# Substitutions in a minibinder against a bacterial acetyltransferase

The target is a bacterial acetyltransferase, or possibly one domain of it. The site combines a β-strand near its N-terminus, the loop that follows, and the face of a neighbouring helix rich in tyrosine and methionine.

Target sequence: MFGIMNGEELITYAGVCVQTNLYHKRHLYVFDLVSDEKYRSMGYGKMMLEYLDDYAKMCMCKNIVLSSNVEREKAHEFYENHGFERKSFIFLKPVS

Starting minibinder, 82 residues: SEFRAALAFLLMRFGKLIREHGASPEQIKIYREMKRRFDKAVKDGKIREFAKTAFKKLNDAIAKLAKAKGLPSIFIFPNVNQ

Folding the sequences together gives this model.
């Protein structure tokens, strides 16, 4: 888990793990990316992505992978402005 | 395990913070000690043993220096469940 603090206050955190699969090869999977609303649009999201870029390189990852809900258009724009590409859909099937 | 990469990353960030913003002699001593211990652990193949205490010590030292300079700090807690 990566985090960015301002003093004792958590600004943002990222839950990550290194995975390998046939489609994405060795990659850094970001399963959580959470920011305090108070600090949004202050450049800390970019700071976190830059840290994750450096960490992925040190782990010899080929890709960084995350998913974002389809309605989160501002988040999608943010990721695309920082080098992410739209690659696939996630399909959810409830278990009943 | 990604302990070596995560510890190397924290050391890199600590060193960068010191170089860019300065640090007390005590803080510089902590950095030098942790760097020396990391390098030895890499050479001896004992990264897992070093990691048992190193993450907390590095996270705490980085946070203390960053707070003293009014800067945000990074921390890492590894997944230790294998």
């Amino acid at each position: 888990m990566f985090g960015i603090m301002n003093g004792e206050e958590l600004i943002t955190y990222a839950g990550v793990c290194v995975q390998t699969n046939l489609y994405h090869k060795r990659h850094l999977y970001v399963f959580d990316l959470v920011s305090d609303e108070k600090y949004r649009s202050m450049g800390y999201g970019k700071m976190m992505l830059e840290y994750l870029d450096d960490y992925a390189k040190m782990c010899m990852c080929k890709n960084i992978v995350l998913s974002s809900n389809v309605e989160r258009e501002k988040a999608h724009e943010f990721y695309e402005n920082h080098g992410f590409e739209r690659k696939s859909f996630i399909f959810l099937k409830p278990v009943s | 395990s990604e302990f070596r990469a995560a510890l190397a990353f924290l050391l890199m960030r600590f060193g960068k913070l010191i170089r860019e913003h300065g640090a007390s002699p005590e803080q510089i001593k902590i950095y030098r000690e942790m760097k020396r211990r990391f390098d030895k652990a890499v050479k001896d193949g004992k990264i897992r043993e070093f990691a048992k205490t190193a993450f907390k010590k590095l996270n705490d030292a980085i946070a203390k220096l960053a707070k003293a300079k009014g800067l945000p700090s990074i921390f890492i807690f590894p997944n230790v469940n294998q």

The binder's strand pairs with the target backbone at M1, G3 and M5, while its first helix lies against target Y51, D54, Y55 and M58. All structures and shifts in binding described here are computed, and none has been checked by experiment. Each design is built on the template, meaning the best design up to that point.

## R13G + F77V

Binder R13, on the first helix, rests against target Y51, and binder F77 makes a main-chain hydrogen bond with target M1. The model suggests that the pair leaves affinity about where it was, so the starting template stays.

G13 gives up the tyrosine contact, while V77 keeps the hydrogen bond and adds packing on M1. Either both changes matter little, or they offset each other.

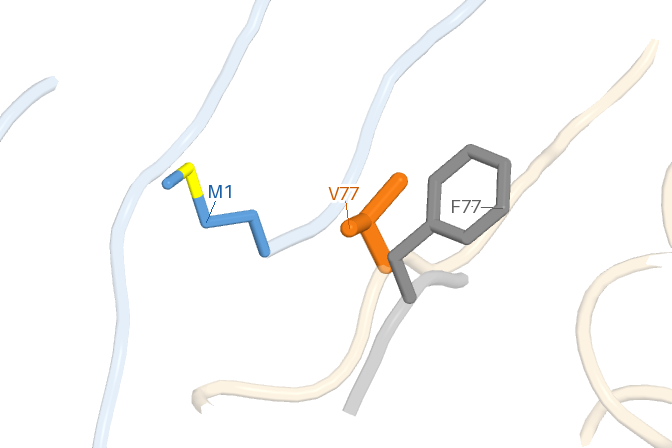
F77V beside target M1, with the old side chain in gray, the new one in orange and the target in blue. The close-ups each come from a single predicted structure, whose polar contacts are dashed; only those that persist from model to model count as bonds in the text.

## F75Y + N81D

Binder F75 covers target M1, G3, M5 and L10 and pairs with the backbone of G3; binder N81, in the tail, has no lasting contact. The predicted affinity roughly equals that of the template, and neither substitution is kept.

Y75 retains the backbone bond and the packing on M5, and D81 stays free. The narrower footprint of the ring carries no evident cost.

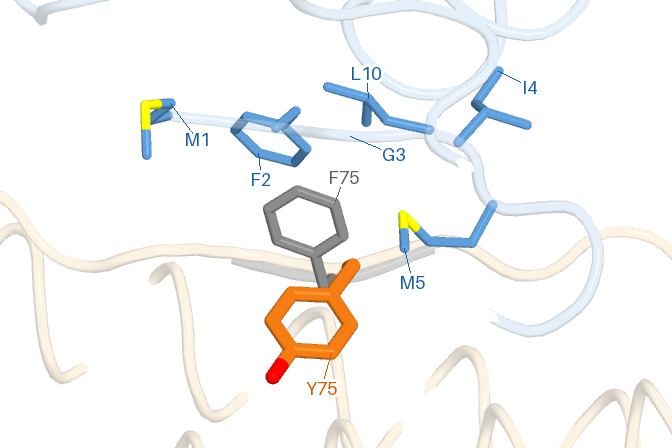
F75Y among target residues M1 through M5 and L10.

## R13F + S73M

Binder R13 lies on target Y51, and binder S73 pairs with the main chain of target M5. Here the model reports impaired binding, and the template stands.

The complex cannot be placed reliably, so there are no new contacts to read. A rigid ring at position 13 might crowd the target helix, but the methionine could also be responsible.

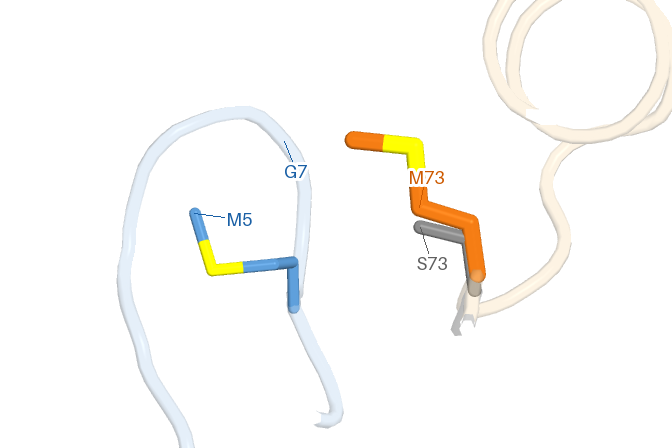
S73M with target M5 and G7.

## F9P + F75L

Binder F9 reaches from the first helix to target F2, Y51, D54, Y55 and M58, while binder F75 lies across the target strand. This design is likely a looser binder than the template and is set aside.

Again there is no trustworthy pose. Proline lacks the amide hydrogen a helix needs, which makes it a plausible culprit, though its effect cannot be separated from that of losing the ring at position 75.

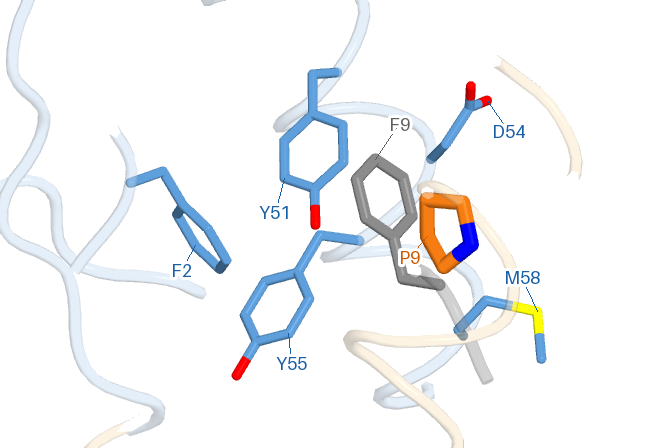
F9P with target F2, Y51, D54, Y55 and M58.

## F9L + I74L

Binder F9 and I74 converge on target F2 and Y51 from helix and strand, with F9 also spreading along the target helix. The predicted consequence for complex formation is a gain, and this becomes the template.

L9 packs on target F2 and M58, L74 on Y51, and binder A5 now reaches M58. A smaller hydrophobic residue at position 9 may let the helix settle closer, although either leucine could supply the benefit.

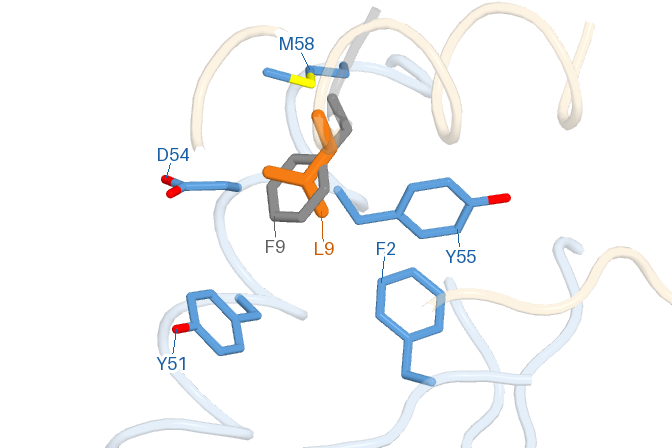
F9L with target F2, Y51, D54, Y55 and M58.

## F77N

Binder F77, at the end of the strand, holds target M1 through its backbone alone. As a variant of the template, F77N is predicted to be the stronger binder, and it is carried forward.

N77 makes the same hydrogen bond, so the contacts do not explain the gain. Perhaps a large ring with no steady packing partner on the target is a liability here.

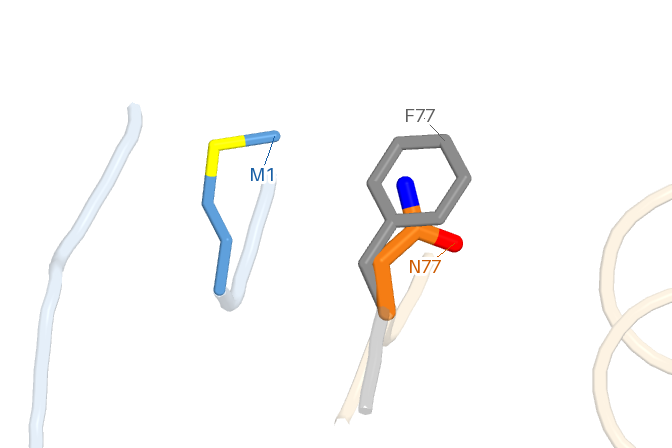
F77N next to target M1.

## I76L + V80L

Binder I76 sits against target F2, whereas binder V80 has no settled partner. The model suggests that these substitutions leave affinity lower than before, and they are dropped.

L76 still touches F2 and L80 remains free, but a salt bridge between binder K67 and target E8 disappears. β-branched isoleucine favors strand geometry more than leucine does, so a subtle shift in the strand is one possible cause.

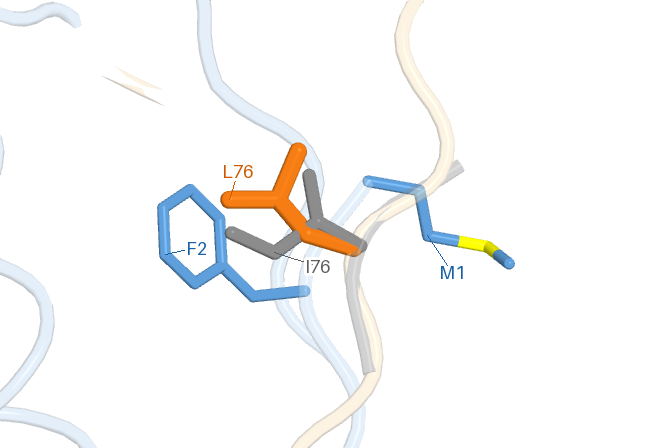
I76L beside target M1 and F2.

## F75Y

Binder F75, which spans target M1, G3, M5 and L10, now changes on its own. The computed affinity about matches that of the template, which is retained.

Y75 keeps the backbone bond to G3 and all the packing except that on L10. Binder L9 also loses target F2, and the bridge from binder K67 to target E8 opens. Either aromatic ring seems to serve, and losing that bridge is evidently not always costly.

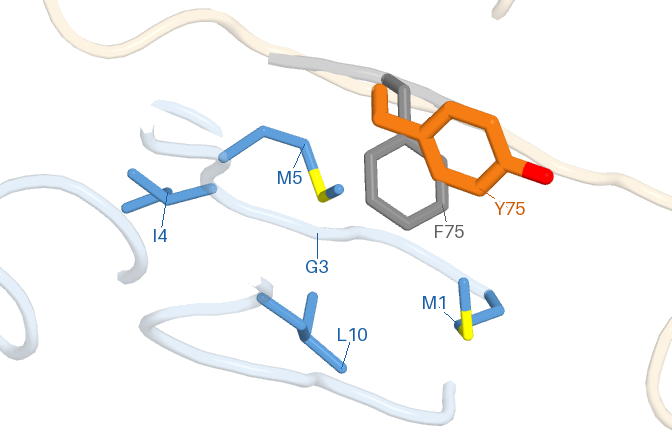
F75Y with target M1, G3, I4, M5 and L10.

## V80I

Binder V80 lies in the tail, with no persistent hold on the target. The model returns essentially unaltered binding, so valine stays.

I80 is equally unengaged, and its extra carbon presumably has nothing to bury against.

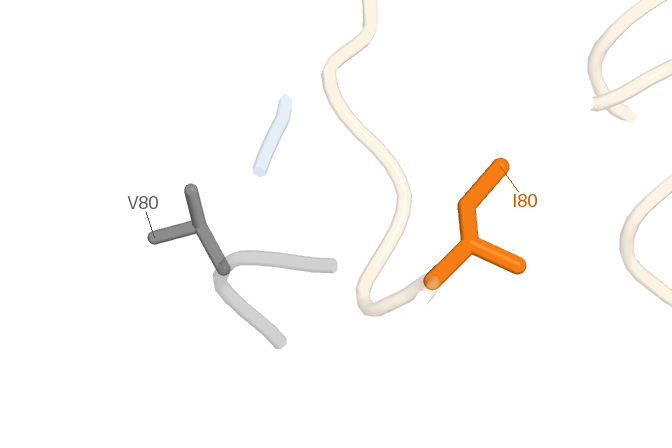
V80I, with the old binder superposed on the new pose and no target residue near enough to draw.

## A6M + L9Q

Binder A6 only grazes target Y55, while binder L9 in this template contacts target F2, Y55 and M58. The variant is expected to bind more loosely than the template and is not kept.

M6 packs on Y55. Q9 touches Y55 and M58 and hydrogen-bonds to the target backbone at Y51 and Y55, and binder R13 gains a salt bridge to target D54. These additions may fail to repay the cost of stripping water from an amide in a hydrophobic patch, though M6 could share the blame.

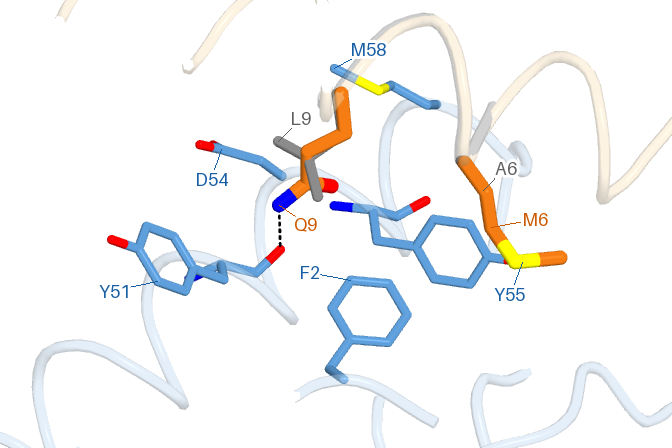
A6M + L9Q with target F2, Y51, D54, Y55 and M58.

## F75Y + N81D on the current template

This pair returns in a new background, with binder F75 still over target M1, G3, M5 and L10, and binder N81 still free. The calculation finds no real difference in complex formation, and the template is unchanged.

Y75 lets go of L10 but holds the rest, D81 finds no partner, and binder K67 parts from target E8. As before, the hydroxyl and the charge in the tail appear to be tolerated.

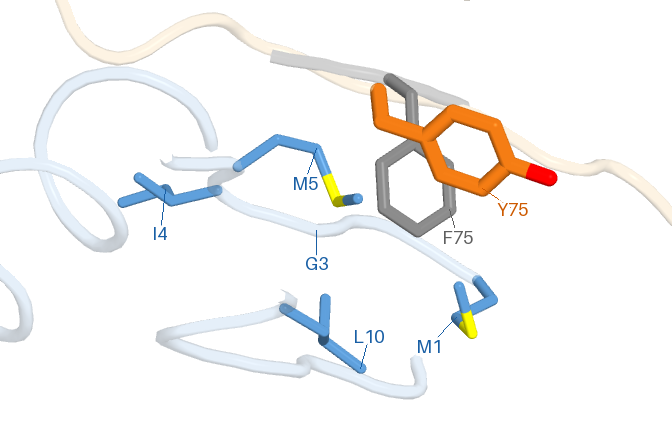
F75Y alongside target M1, G3, I4, M5 and L10.

## R13V + S73Y

Binder R13 leans on target Y51, and binder S73 offers target M5 only a main-chain hydrogen bond. This variant is modelled as a stronger binder than the template and replaces it.

V13 preserves the Y51 contact. Y73 keeps the strand pairing, packs on M5 and hydrogen-bonds to the backbone of target G7. Meanwhile binder L9 leaves target F2, and binder P72 leaves target M47. The tyrosine's reach into the loop is an attractive explanation, but the valine may contribute too.

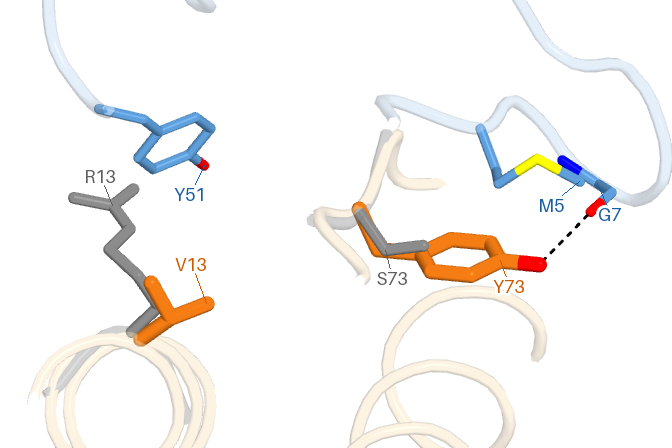
R13V + S73Y with target M5, G7 and Y51.

## E2V + Y73V

Binder E2 touches target V18, and binder Y73 engages target M5 and G7. The model puts affinity lower than before, so the template holds.

V2 contacts both V18 and target C59, but V73 retains only the backbone bond to M5, and binder K67 comes away from G7. This fits a useful role for the tyrosine side chain, without excluding a cost from removing the glutamate.

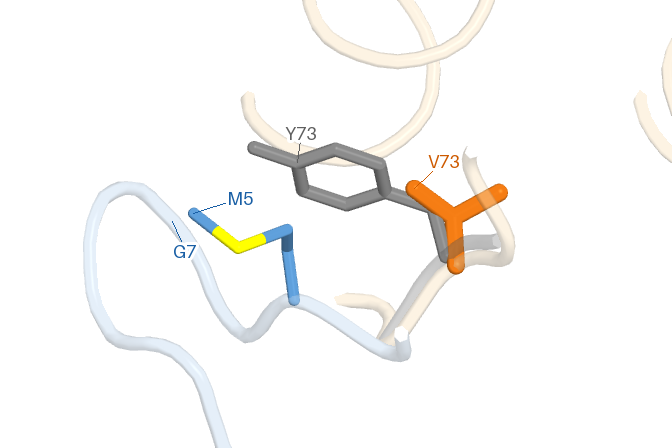
Y73V beside target M5 and G7.

## N77I + P78M

Binder N77 pairs with the backbone of target M1, and binder P78, just past the strand, makes no stable contact. The affinity predicted for this pair exceeds that of the template, and both substitutions are adopted.

I77 keeps the hydrogen bond and M78 merely brushes target Y55, so the contacts explain little. Isoleucine's preference for strands, or release of the proline's backbone constraint, may help this end of the strand sit well.

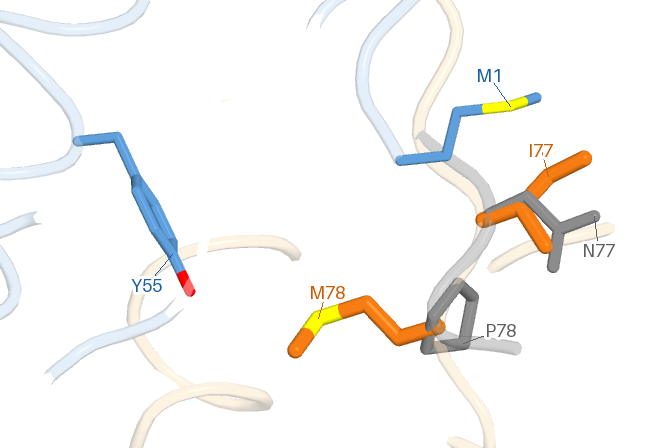
N77I + P78M with target M1 and Y55.

## E2M + K67S

Binder E2 rests on target V18. Binder K67, on the third helix, packs against target G7 and forms the salt bridge with E8. The model indicates impaired binding, and the pair is discarded.

M2 maintains the V18 contact, whereas S67 hardly reaches G7 and cannot form the bridge. Because other designs lose the bridge without penalty, the cause may lie in losing the lysine's packing as well, or in replacing E2.

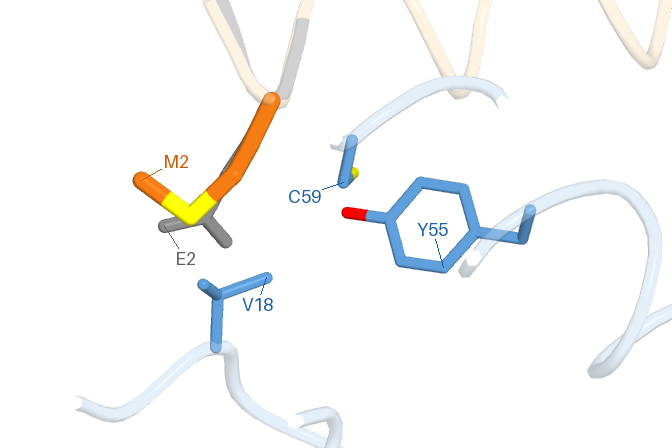
E2M with target V18, Y55 and C59.

## M34Q + A63G

Binder M34 and A63, on the second and third helices, have no steady contact with the target. Binding is predicted to be on par with the template, which stays in place.

Neither new residue engages the target, which probably explains the indifference.

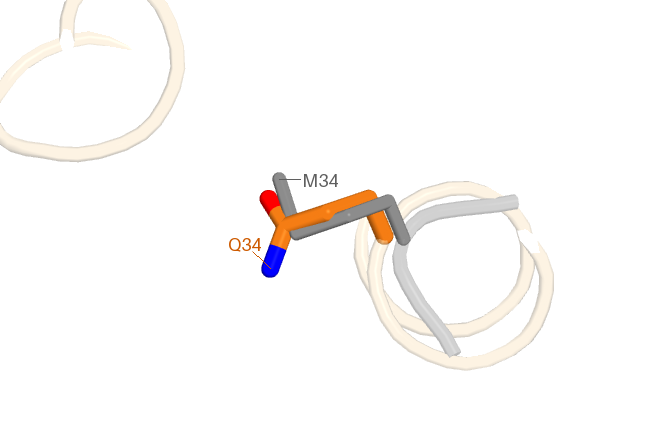
M34Q, with no target residue close enough to show.

## L9R

Binder L9 now nestles against target Y51 and M58. The computed effect of arginine on complex formation is a large loss, and leucine remains.

No dependable pose emerges. The likely problem is a long, charged side chain forced into a hydrophobic patch, in keeping with the earlier design carrying glutamine here.

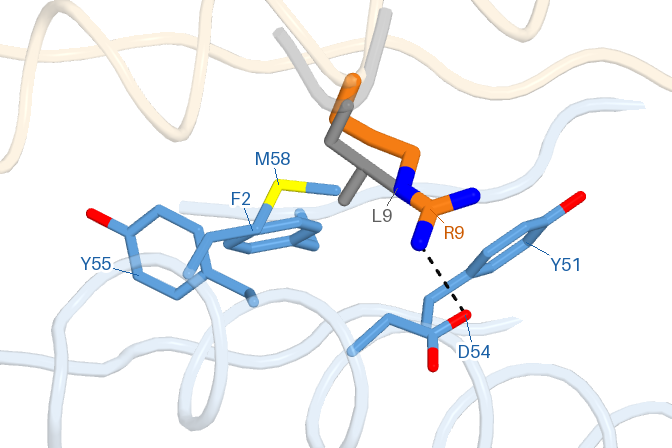
L9R with target F2, Y51, D54, Y55 and M58.

## V13W

Binder V13 packs against target Y51. Relative to the template, V13W is predicted to be a far weaker binder, and it is rejected.

W13 still contacts Y51, but binder L9 moves from Y51 to target F2, and binder L74 loses the contact it has with F2 in the template. The bulky indole seems to disturb the packing around it, which would also fit the design with phenylalanine here. Arginine, though long, can bend out of the way.

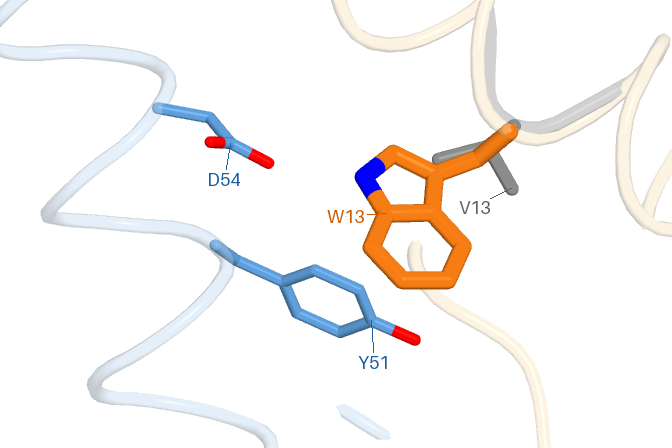
V13W beside target Y51 and D54.

## The final design and what the target wants

The best design is the one produced by N77I + P78M. Relative to the start it carries F9L + R13V + S73Y + I74L + F77I + P78M, and it is predicted to bind far better, with a confidently modelled interface.

Final sequence: SEFRAALALLLMVFGKLIREHGASPEQIKIYREMKRRFDKAVKDGKIREFAKTAFKKLNDAIAKLAKAKGLPYLFIIMNVNQ

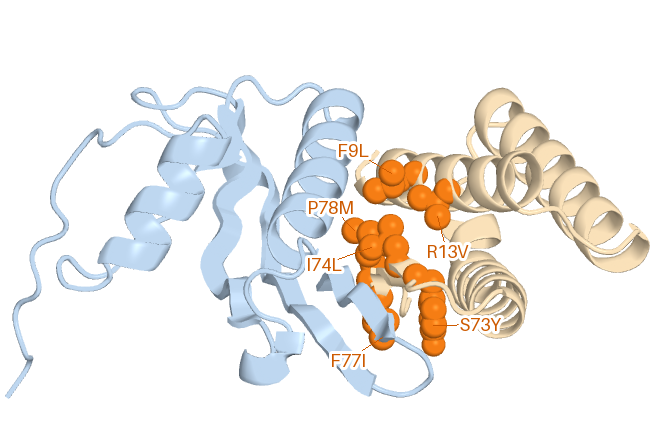
The whole final complex, with the target in pale blue, the binder in pale orange and side chains that differ from the start as orange spheres.

The predictions favor a binder strand whose positions 73, 75 and 77 pair with the backbone of target M5, G3 and M1. Tyrosine suits position 73, where it can cover M5 and hydrogen-bond to target G7, and position 75 accepts phenylalanine or tyrosine. Position 77 works mainly through its backbone and needs no ring. On the strand's other face, aliphatic L74 and I76 cover target F2, with L74 also meeting Y51.

Against the target helix, the predictions favor compact hydrophobic side chains: leucine at binder position 9, against target Y51 and M58, and valine at 13, with binder A5 and M12 packing alongside. At the edges, binder E2 near target V18 and binder K67 near target G7 and E8 are worth keeping, though neither is varied alone. Binder positions 34, 63, 80 and 81 show no sign of offering a gain.

The clearest things to avoid are a charge like arginine's at position 9 and a bulky ring at 13. Paired substitutions also argue, less firmly, against glutamine or proline at 9, valine at 73 and leucine at 76.